# Editing a minibinder against a FecR family protein

The target was a FecR family protein from Comamonadaceae, possibly a single domain of it: MFFPTLGWRCLPVLLLLSCQAFAQSSTIGYVKTVGGDASLVLGSDTTAAVVGMPIQEGHILKTGNAGGLGVVLKDNTSLSLGSNSEMAVRDFLYLPGKDALKLELGLVRGTLYYISGVIAKLRPDAVAIKTPTGMIGVRGTQFLVLVDPEDAK

The starting binder was a 67-residue miniprotein: DDEYDVDFYTKKGISYRILTREELKEFLKNIKPKGWTIVIQFKNGKKPVSEETLRKILEELQKKTLP

A model of the two together, with the target as the first chain:
């Protein structure tokens, strides 16, 4: 115990705040376009999407009935969601000088327009899009993915 | 130029078709893609479609999946 004073407890709180600030500095991309109802979810926080908003690893991108959301990642990968879509950016590792490349997306439902960036050009097998029915690899420079999950109607 | 490689990911496996734009629209109208993942690109990646063309296809697919 930090000498039964509140000072010891404040030190652990300060360390937690420092960890949060470090995690928030891990920007992997930015919102490029927004249409209608679109939001970003990180942990328990839901924020309406705004052009220029930073994307972090672990963000979930969501669009509503008339929504659209376009983002660009730091490797120039372009991701565009149509309406009624939900996609997680699960992993993004772009350190080409260290041979550390990975892009993993999780498309739960809706539609994704994918345009390849540098990760896919250098190492196509480092890119994966997980869906409820399978893992999708890169298909050329651009492709469209549609997922309509088999959940209760 | 109007041909698309279409991959269908289902619980039974993966299948693919080569369809024209009109055949793709008709195919999607006649199936119920619940529980499927569908991947669409130009046949063999020969010619990228314009972003506007793909957005129109995306819009058409969204209208079909909404009541």
């Amino acid at each position: 115990m930090f000498f039964p004073t509140l000072g010891w407890r404040c030190l652990p709180v300060l360390l937690l705040l420092s960890c949060q600030a470090f995690a928030q500095s891990s920007t992997i991309g930015y919102v490029k376009t927004v249409g209608g109802d679109a939001s970003l979810v990180l942990g328990s926080d839901t924020t309406a999407a705004v052009v220029g908003m930073p994307i972090q690893e672990g963000h979930i991108l969501k669009t509503g009935n008339a929504g659209g959301l376009g983002v660009v990642l730091k490797d120039n990968t372009s991701l565009s969601l149509g309406s009624n879509s939900e996609m997680a950016v699960r992993d993004f590792l772009y350190l080409p000088g260290k041979d550390a490349l990975k892009l993993e997306l999780g498309l739960v439902r809706g539609t994704l327009y994918y345009i390849s960036g540098v990760i896919a050009k250098l190492r196509p097998d480092a890119v994966a899009i997980k869906t409820p029915t399978g893992m999708i690899g890169v298909r050329g420079t651009q492709f469209l993915v549609l997922v309509d999950p088999e959940d209760a109607k | 130029d109007d041909e698309y490689d279409v991959d269908f990911y289902t619980k039974k496996g993966i299948s693919y078709r080569i369809l024209t734009r009109e055949e793709l629209k008709e195919f999607l109208k006649n199936i119920k893609p619940k529980g499927w993942t569908i991947v669409i690109q130009f046949k063999n990646g020969k010619k990228p479609v314009s972003e506007e063309t793909l957005r129109k296809i995306l819009e058409e697919l969204q209208k079909k999946t909404l009541p």

All structures and outcomes below were computed by a structural model, so they are plausible but unmeasured.

The site lay along the edge of a target β-sheet. The binder's third strand paired with target L144, L146 and D148 through backbone hydrogen bonds. On one face, binder strand residues met target T131, T133, I136 and R139. On the other, the binder's second helix lay across target S83, T111, Y113 and L144.

Throughout, residues numbered 80 or higher belong to the target, and lower numbers to the binder. Each design was made from, and compared with, the best so far, called the template.

## P48E and L58R

Both edits fell in the second helix, where P48 grazed target Q142 and L58 packed against T111 and L144. With them in place, predicted binding rose, and this design became the template.

R58 still leaned on T111 and added a hydrogen bond to S80, while E48 remained peripheral. Arginine may suit this spot because its long stem can cover nonpolar surface while its tip reaches a hydroxyl, though E48's share is unknown.

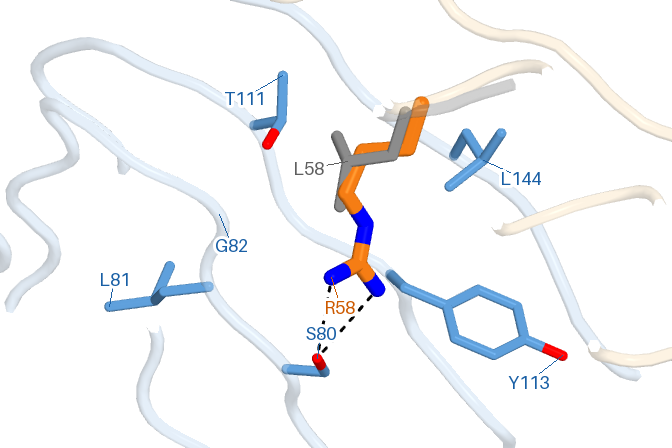
L58R near target S80, T111 and L144, with the old side chain gray, the new one orange and target residues blue. Here and below, any dashes link polar atoms that lie close in one sampled model; a bond that most other predictions lack is treated as absent in the text.

## P33G and T53A

Loop residue P33 rested on target L146 and D148, while helical T53 had no steady contact. Against the template, the pair was predicted to bind better, and both edits were kept.

G33 only brushed D148 and A53 stayed clear, but W36 and I40 gained packing on L146. A more flexible loop may have let the strand settle, or alanine may have steadied the helix.

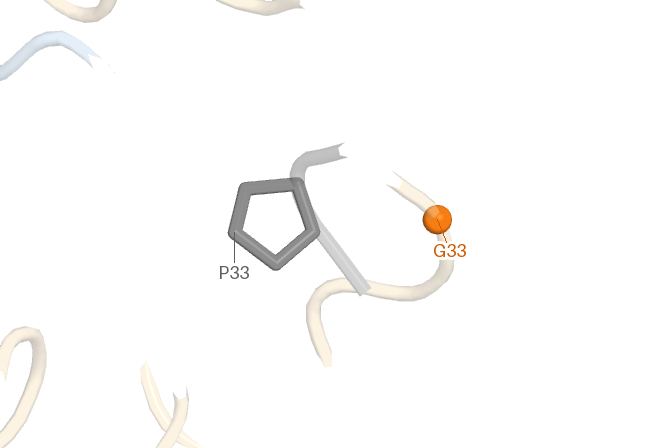
P33G, with the old binder overlaid on the new pose and no target residue close enough to draw.

## K34N and I38G

K34, in the loop, formed a salt bridge with target D148, and strand residue I38 paired with the L146 backbone. Modelling these edits suggested much poorer binding.

N34 lost the salt bridge, while G38 kept the pairing. Glycine favors strands far less than isoleucine, so a floppier strand may have compounded the lost charge.

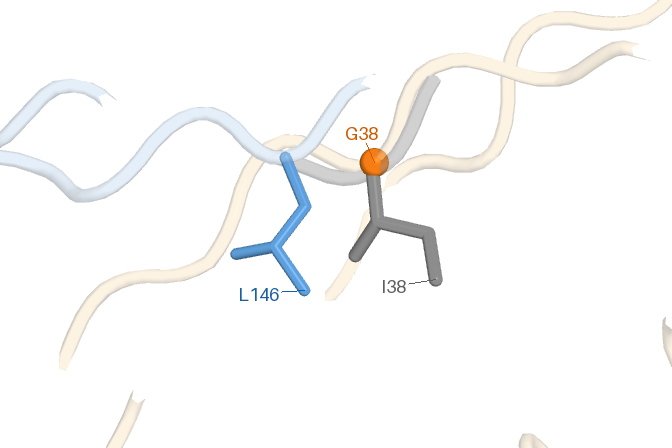
I38G beside target L146.

## S50A and E51R

Neither helical residue touched the target steadily in the template. After these edits, the binder was expected to bind tighter, and the design became the new template.

R51 packed on target Y113 and hydrogen-bonded to Q142 through its backbone; A50 grazed Q142. Arginine can lie along an aromatic ring, which may have helped seat this end of the helix.

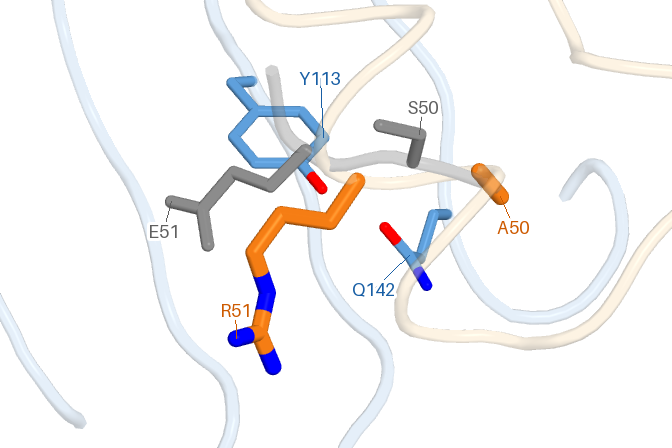
E51R and S50A near target Y113 and Q142, with the old binder overlaid on the new pose.

## I40V and R51P

Strand residue I40 paired with target L144 and packed on L146, while R51 engaged Y113 and Q142. With both replaced, predicted binding fell.

V40 kept only the pairing, and P51 scarcely reached either partner. Proline has no backbone NH to donate, and both side chains were shorter, which probably loosened the fit.

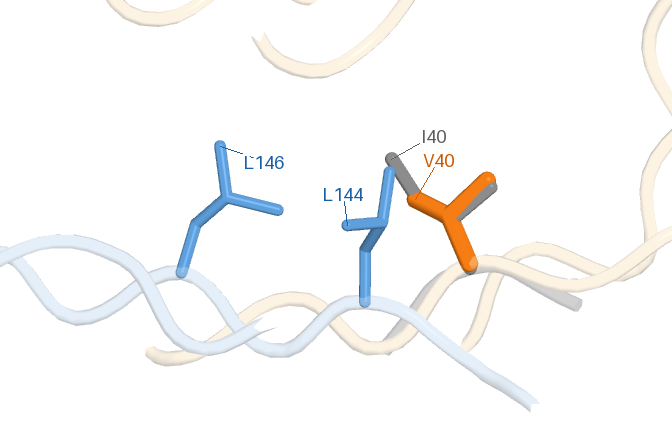
I40V beside target L144 and L146.

## R51S and R58T

Both helical arginines packed on target Y113; R51 also bonded to Q142, and R58 touched S80 and L144. Compared with the template, this design was predicted to be far worse.

S51 managed a hydrogen bond to Q142, but T58 lost S80 and only skimmed Y113 and L144. Short polar side chains apparently left too much of the sheet uncovered.

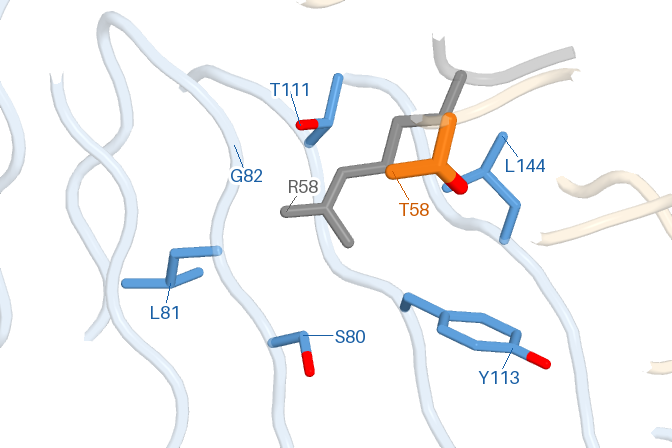
R58T near target S80, Y113 and L144.

## A50Y and R51L

A50 grazed target Q142, and R51 held its contacts with Y113 and Q142. The calculation suggested poorer binding for this pair.

Y50 packed on Q142, but L51 hardly met Y113, and neighboring K47 and L54 lost their Q142 contacts. The new ring may have displaced the helix, or leucine may have lacked arginine's reach.

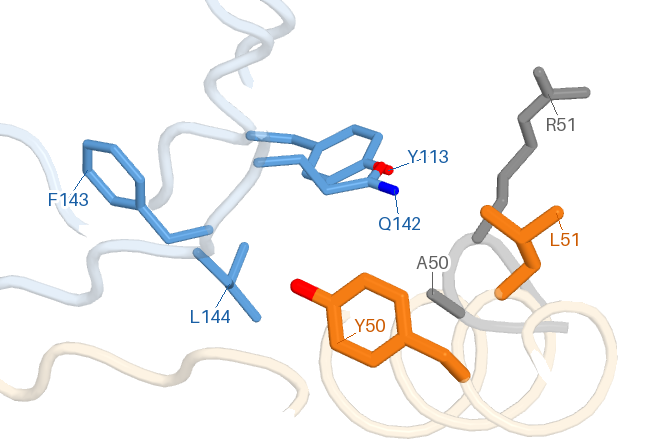
A50Y and R51L near target Y113 and Q142, with the old binder overlaid on the new pose.

## W36D and R55L

Strand residue W36 packed on target L146 and D148 and paired with the D148 backbone; helical R55 made no steady contact. After these edits, the binder was predicted to hold more tightly, and both were carried forward.

D36 retained the pairing, L55 packed on Y113, and Y9 regained an earlier backbone bond to T133. The tryptophan seemed dispensable, and extra nonpolar cover on Y113 was a plausible, though not isolated, source of the gain.

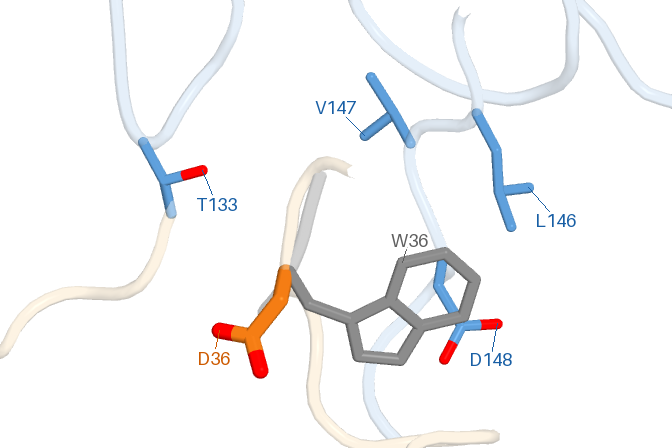
W36D near target L146, V147 and D148.

## K11Y and I57A

Loop residue K11 brushed target T133, and helical I57 packed on L144. With these edits in place, predicted binding dropped sharply.

The model found no convincing docked arrangement, so new contacts could not be read. Alanine may have left a hollow over L144, but K11Y could also have contributed.

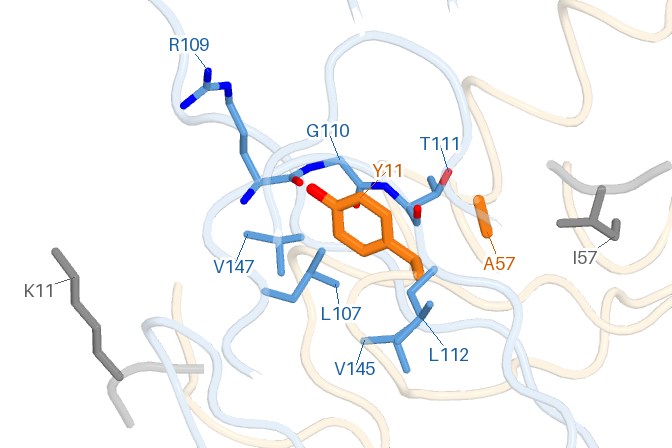
K11Y and I57A, with the variant overlaid on the earlier pose near target T111, V145 and V147.

## F8I and Q41N

F8, in the first strand, had no steady contact. Q41, in the third, packed on target R139 and hydrogen-bonded to its backbone. The pair was predicted to be about equivalent to the template, which was retained.

I8 stayed off the target, and N41 kept the hydrogen bond without the packing. A shorter amide seemed sufficient.

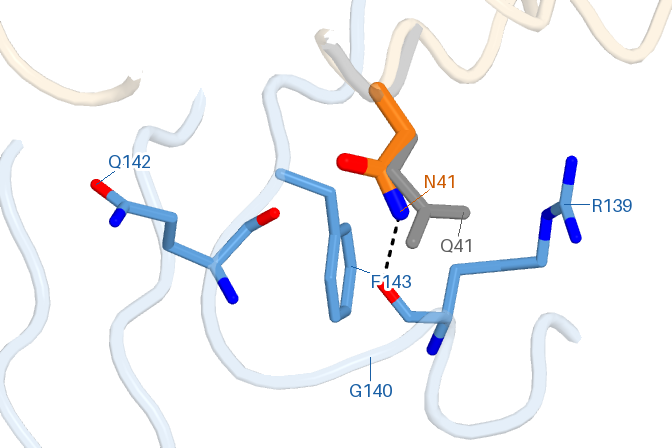
Q41N near target R139 and F143.

## T10G and R58K

Strand residue T10 grazed target T133. R58 bonded to both the side chain and backbone of S80 and packed on G82, T111 and L144. Modelling the pair suggested weaker binding.

G10 still grazed T133. K58 reached S80 but lost the bond to its backbone, shifting from T111 toward Y113. Lysine's single amine may substitute poorly for arginine's broad tip, and glycine may have weakened the first strand.

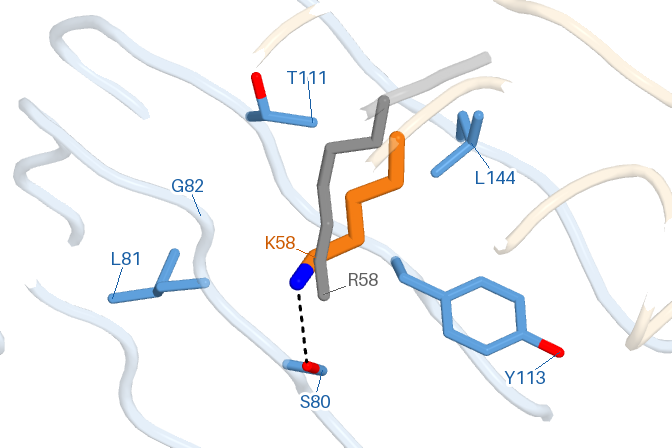
R58K near target S80, T111 and Y113.

## V39Y and Q41K

In the pairing strand, V39 nestled against target I136, F143 and V145, while Q41 engaged R139. After these edits, the binder was expected to bind far more loosely.

No reliable pose emerged. Tyrosine probably overfilled valine's niche, and lysine would have put a positive charge beside R139.

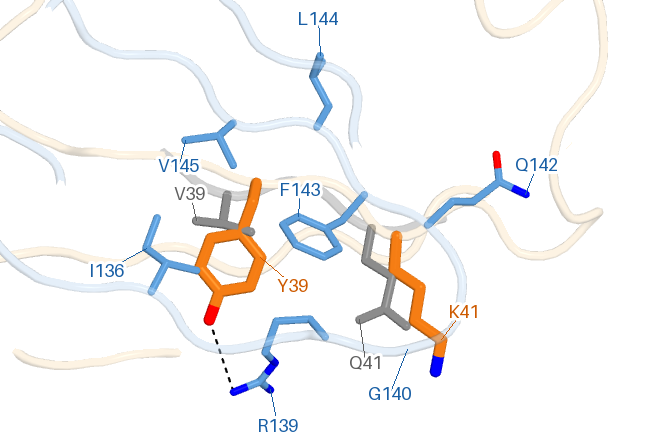
V39Y and Q41K near target I136, R139, F143 and V145.

## L28E and A50S

L28, in the first helix, only just reached target L146, and A50 packed on Q142. With these edits in place, predicted binding fell steeply.

The binder could not be placed with confidence. Earlier templates had docked with S50, so suspicion fell on L28E, whose charge may have disturbed the binder's own core.

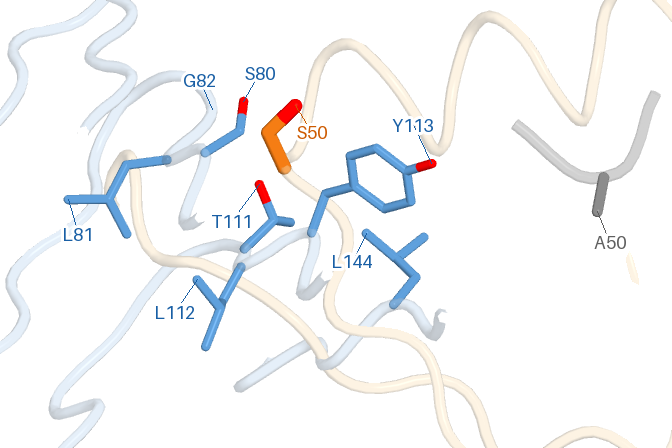
A50S, with the variant overlaid on the earlier pose near target T111, Y113 and L144.

## I57L and Q62L

Along the second helix, I57 packed on target L144, while Q62 lay against S83 and bonded to its backbone. Relative to the template, the predicted result was worse.

Both leucines preserved the packing, but L62 could not make the hydrogen bond. That loss was the most visible explanation, although the altered shape at 57 may have mattered.

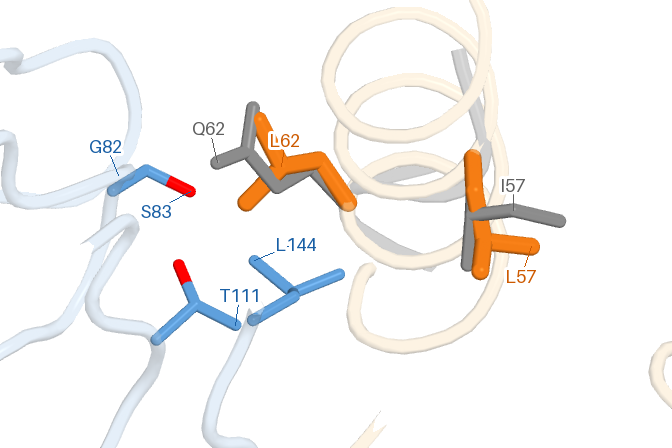
Q62L and I57L near target S83 and L144.

## I40V and R51F

I40 paired with and packed on target L144, and R51 contacted Y113 and Q142. The calculation pointed to much weaker binding.

V40 again kept only its pairing. F51 packed on Y113 and L144, but the Q142 bond disappeared, as did Q62's hold on S83, suggesting a shifted helix. Valine was never tried alone, so its share remained unclear.

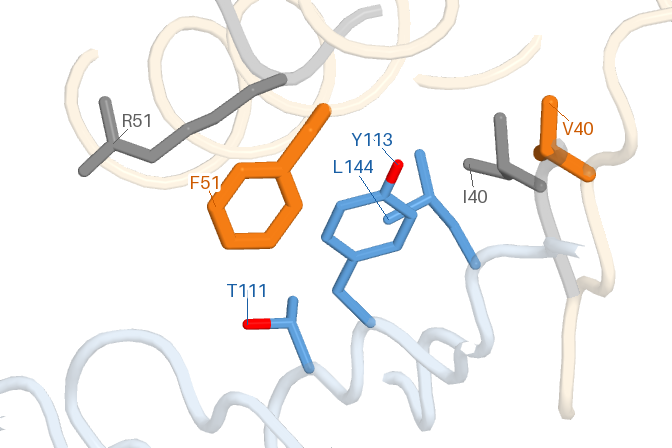
R51F and I40V near target Y113 and L144, with the old binder overlaid on the new pose.

## Q41L and L61N

Q41 bonded to the backbone of target R139, and helical L61 packed on L146. After these edits, the binder was predicted to bind far more weakly.

The model settled on no trustworthy pose. Each edit plausibly mismatched its surroundings: leucine removed a hydrogen-bonding group, and asparagine brought one to a greasy patch.

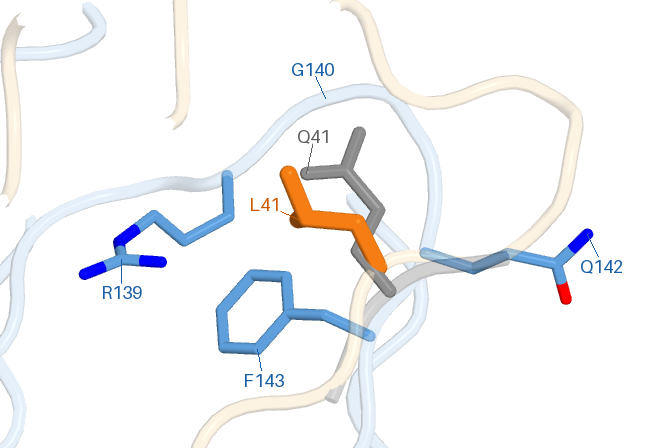
Q41L near target R139 and F143.

## I31R and L54Q

I31, in the first helix, brushed target D148. L54, in the second, packed on Y113, Q142 and F143. With both changed, predicted binding declined greatly.

R31 gained a salt bridge to D148 and packing on L146. Q54 touched Y113 and L144, but K47 and R51 lost their backbone bonds to Q142. Making two nonpolar positions polar probably cost more than the salt bridge returned.

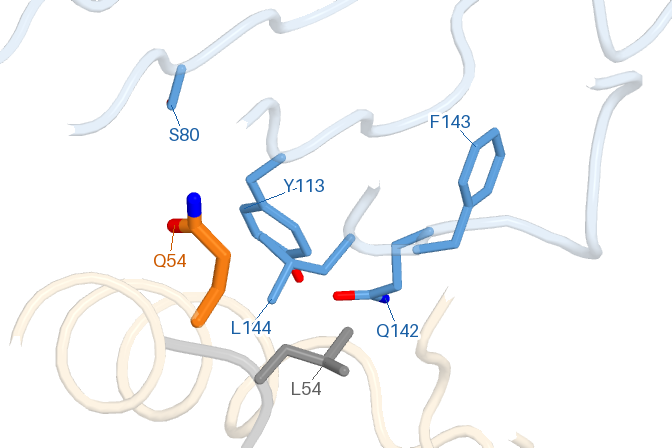
L54Q near target Y113, Q142, F143 and L144.

## D36Y and I40L

D36 paired with the backbone of target D148, and I40 paired with and packed on L144. This design was predicted to roughly match the template, which stayed in place.

Y36 and L40 preserved those contacts. Position 36 seemed to work mainly through its backbone, while leucine, unlike valine, kept side-chain contact at 40.

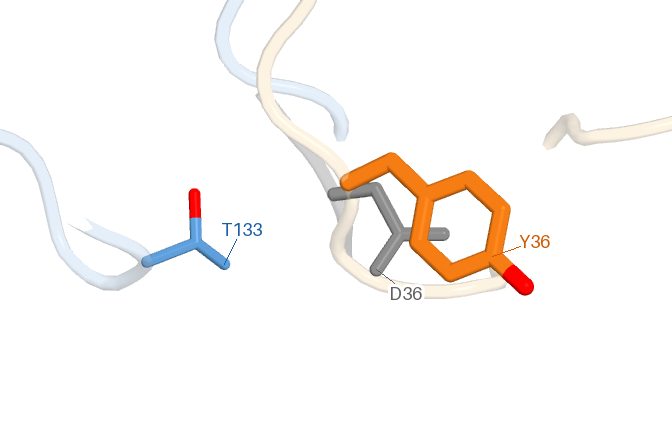
D36Y near target T133.

## What the target wants from a binder

The best design carried P33G, W36D, P48E, S50A, E51R, T53A, R55L and L58R. It was predicted to bind far better than the start, with a confidently modelled interface.

Its sequence was: DDEYDVDFYTKKGISYRILTREELKEFLKNIKGKGDTIVIQFKNGKKEVAREALLKIREELQKKTLP

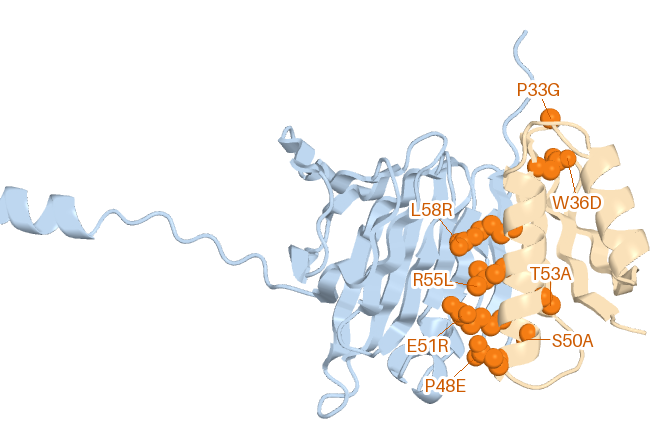
The final complex, with the target pale blue, the binder pale orange and changed side chains as orange spheres.

Because edits came in pairs, preferences at single positions remain inferences. The predictions favor a binder strand paired with target L144, L146 and D148, with isoleucine at 38, compact valine at 39, isoleucine or leucine at 40, and an amide at 41 for the R139 backbone. Position 36 appears permissive. Binder D7, Y9 and T37, never edited, supply further contacts with R139, I136 and T133.

On the helix, the predictions favor nonpolar side chains at 54, 55, 57 and 61 over target Y113, L144 and L146. Around them, they favor R51 on Y113, R58 reaching S80 and Q62 bonding to S83. They argue against glycine in the strands, bulk at 39, replacing either of those arginines, and polar or charged residues at nonpolar positions such as 28, 54 and 61.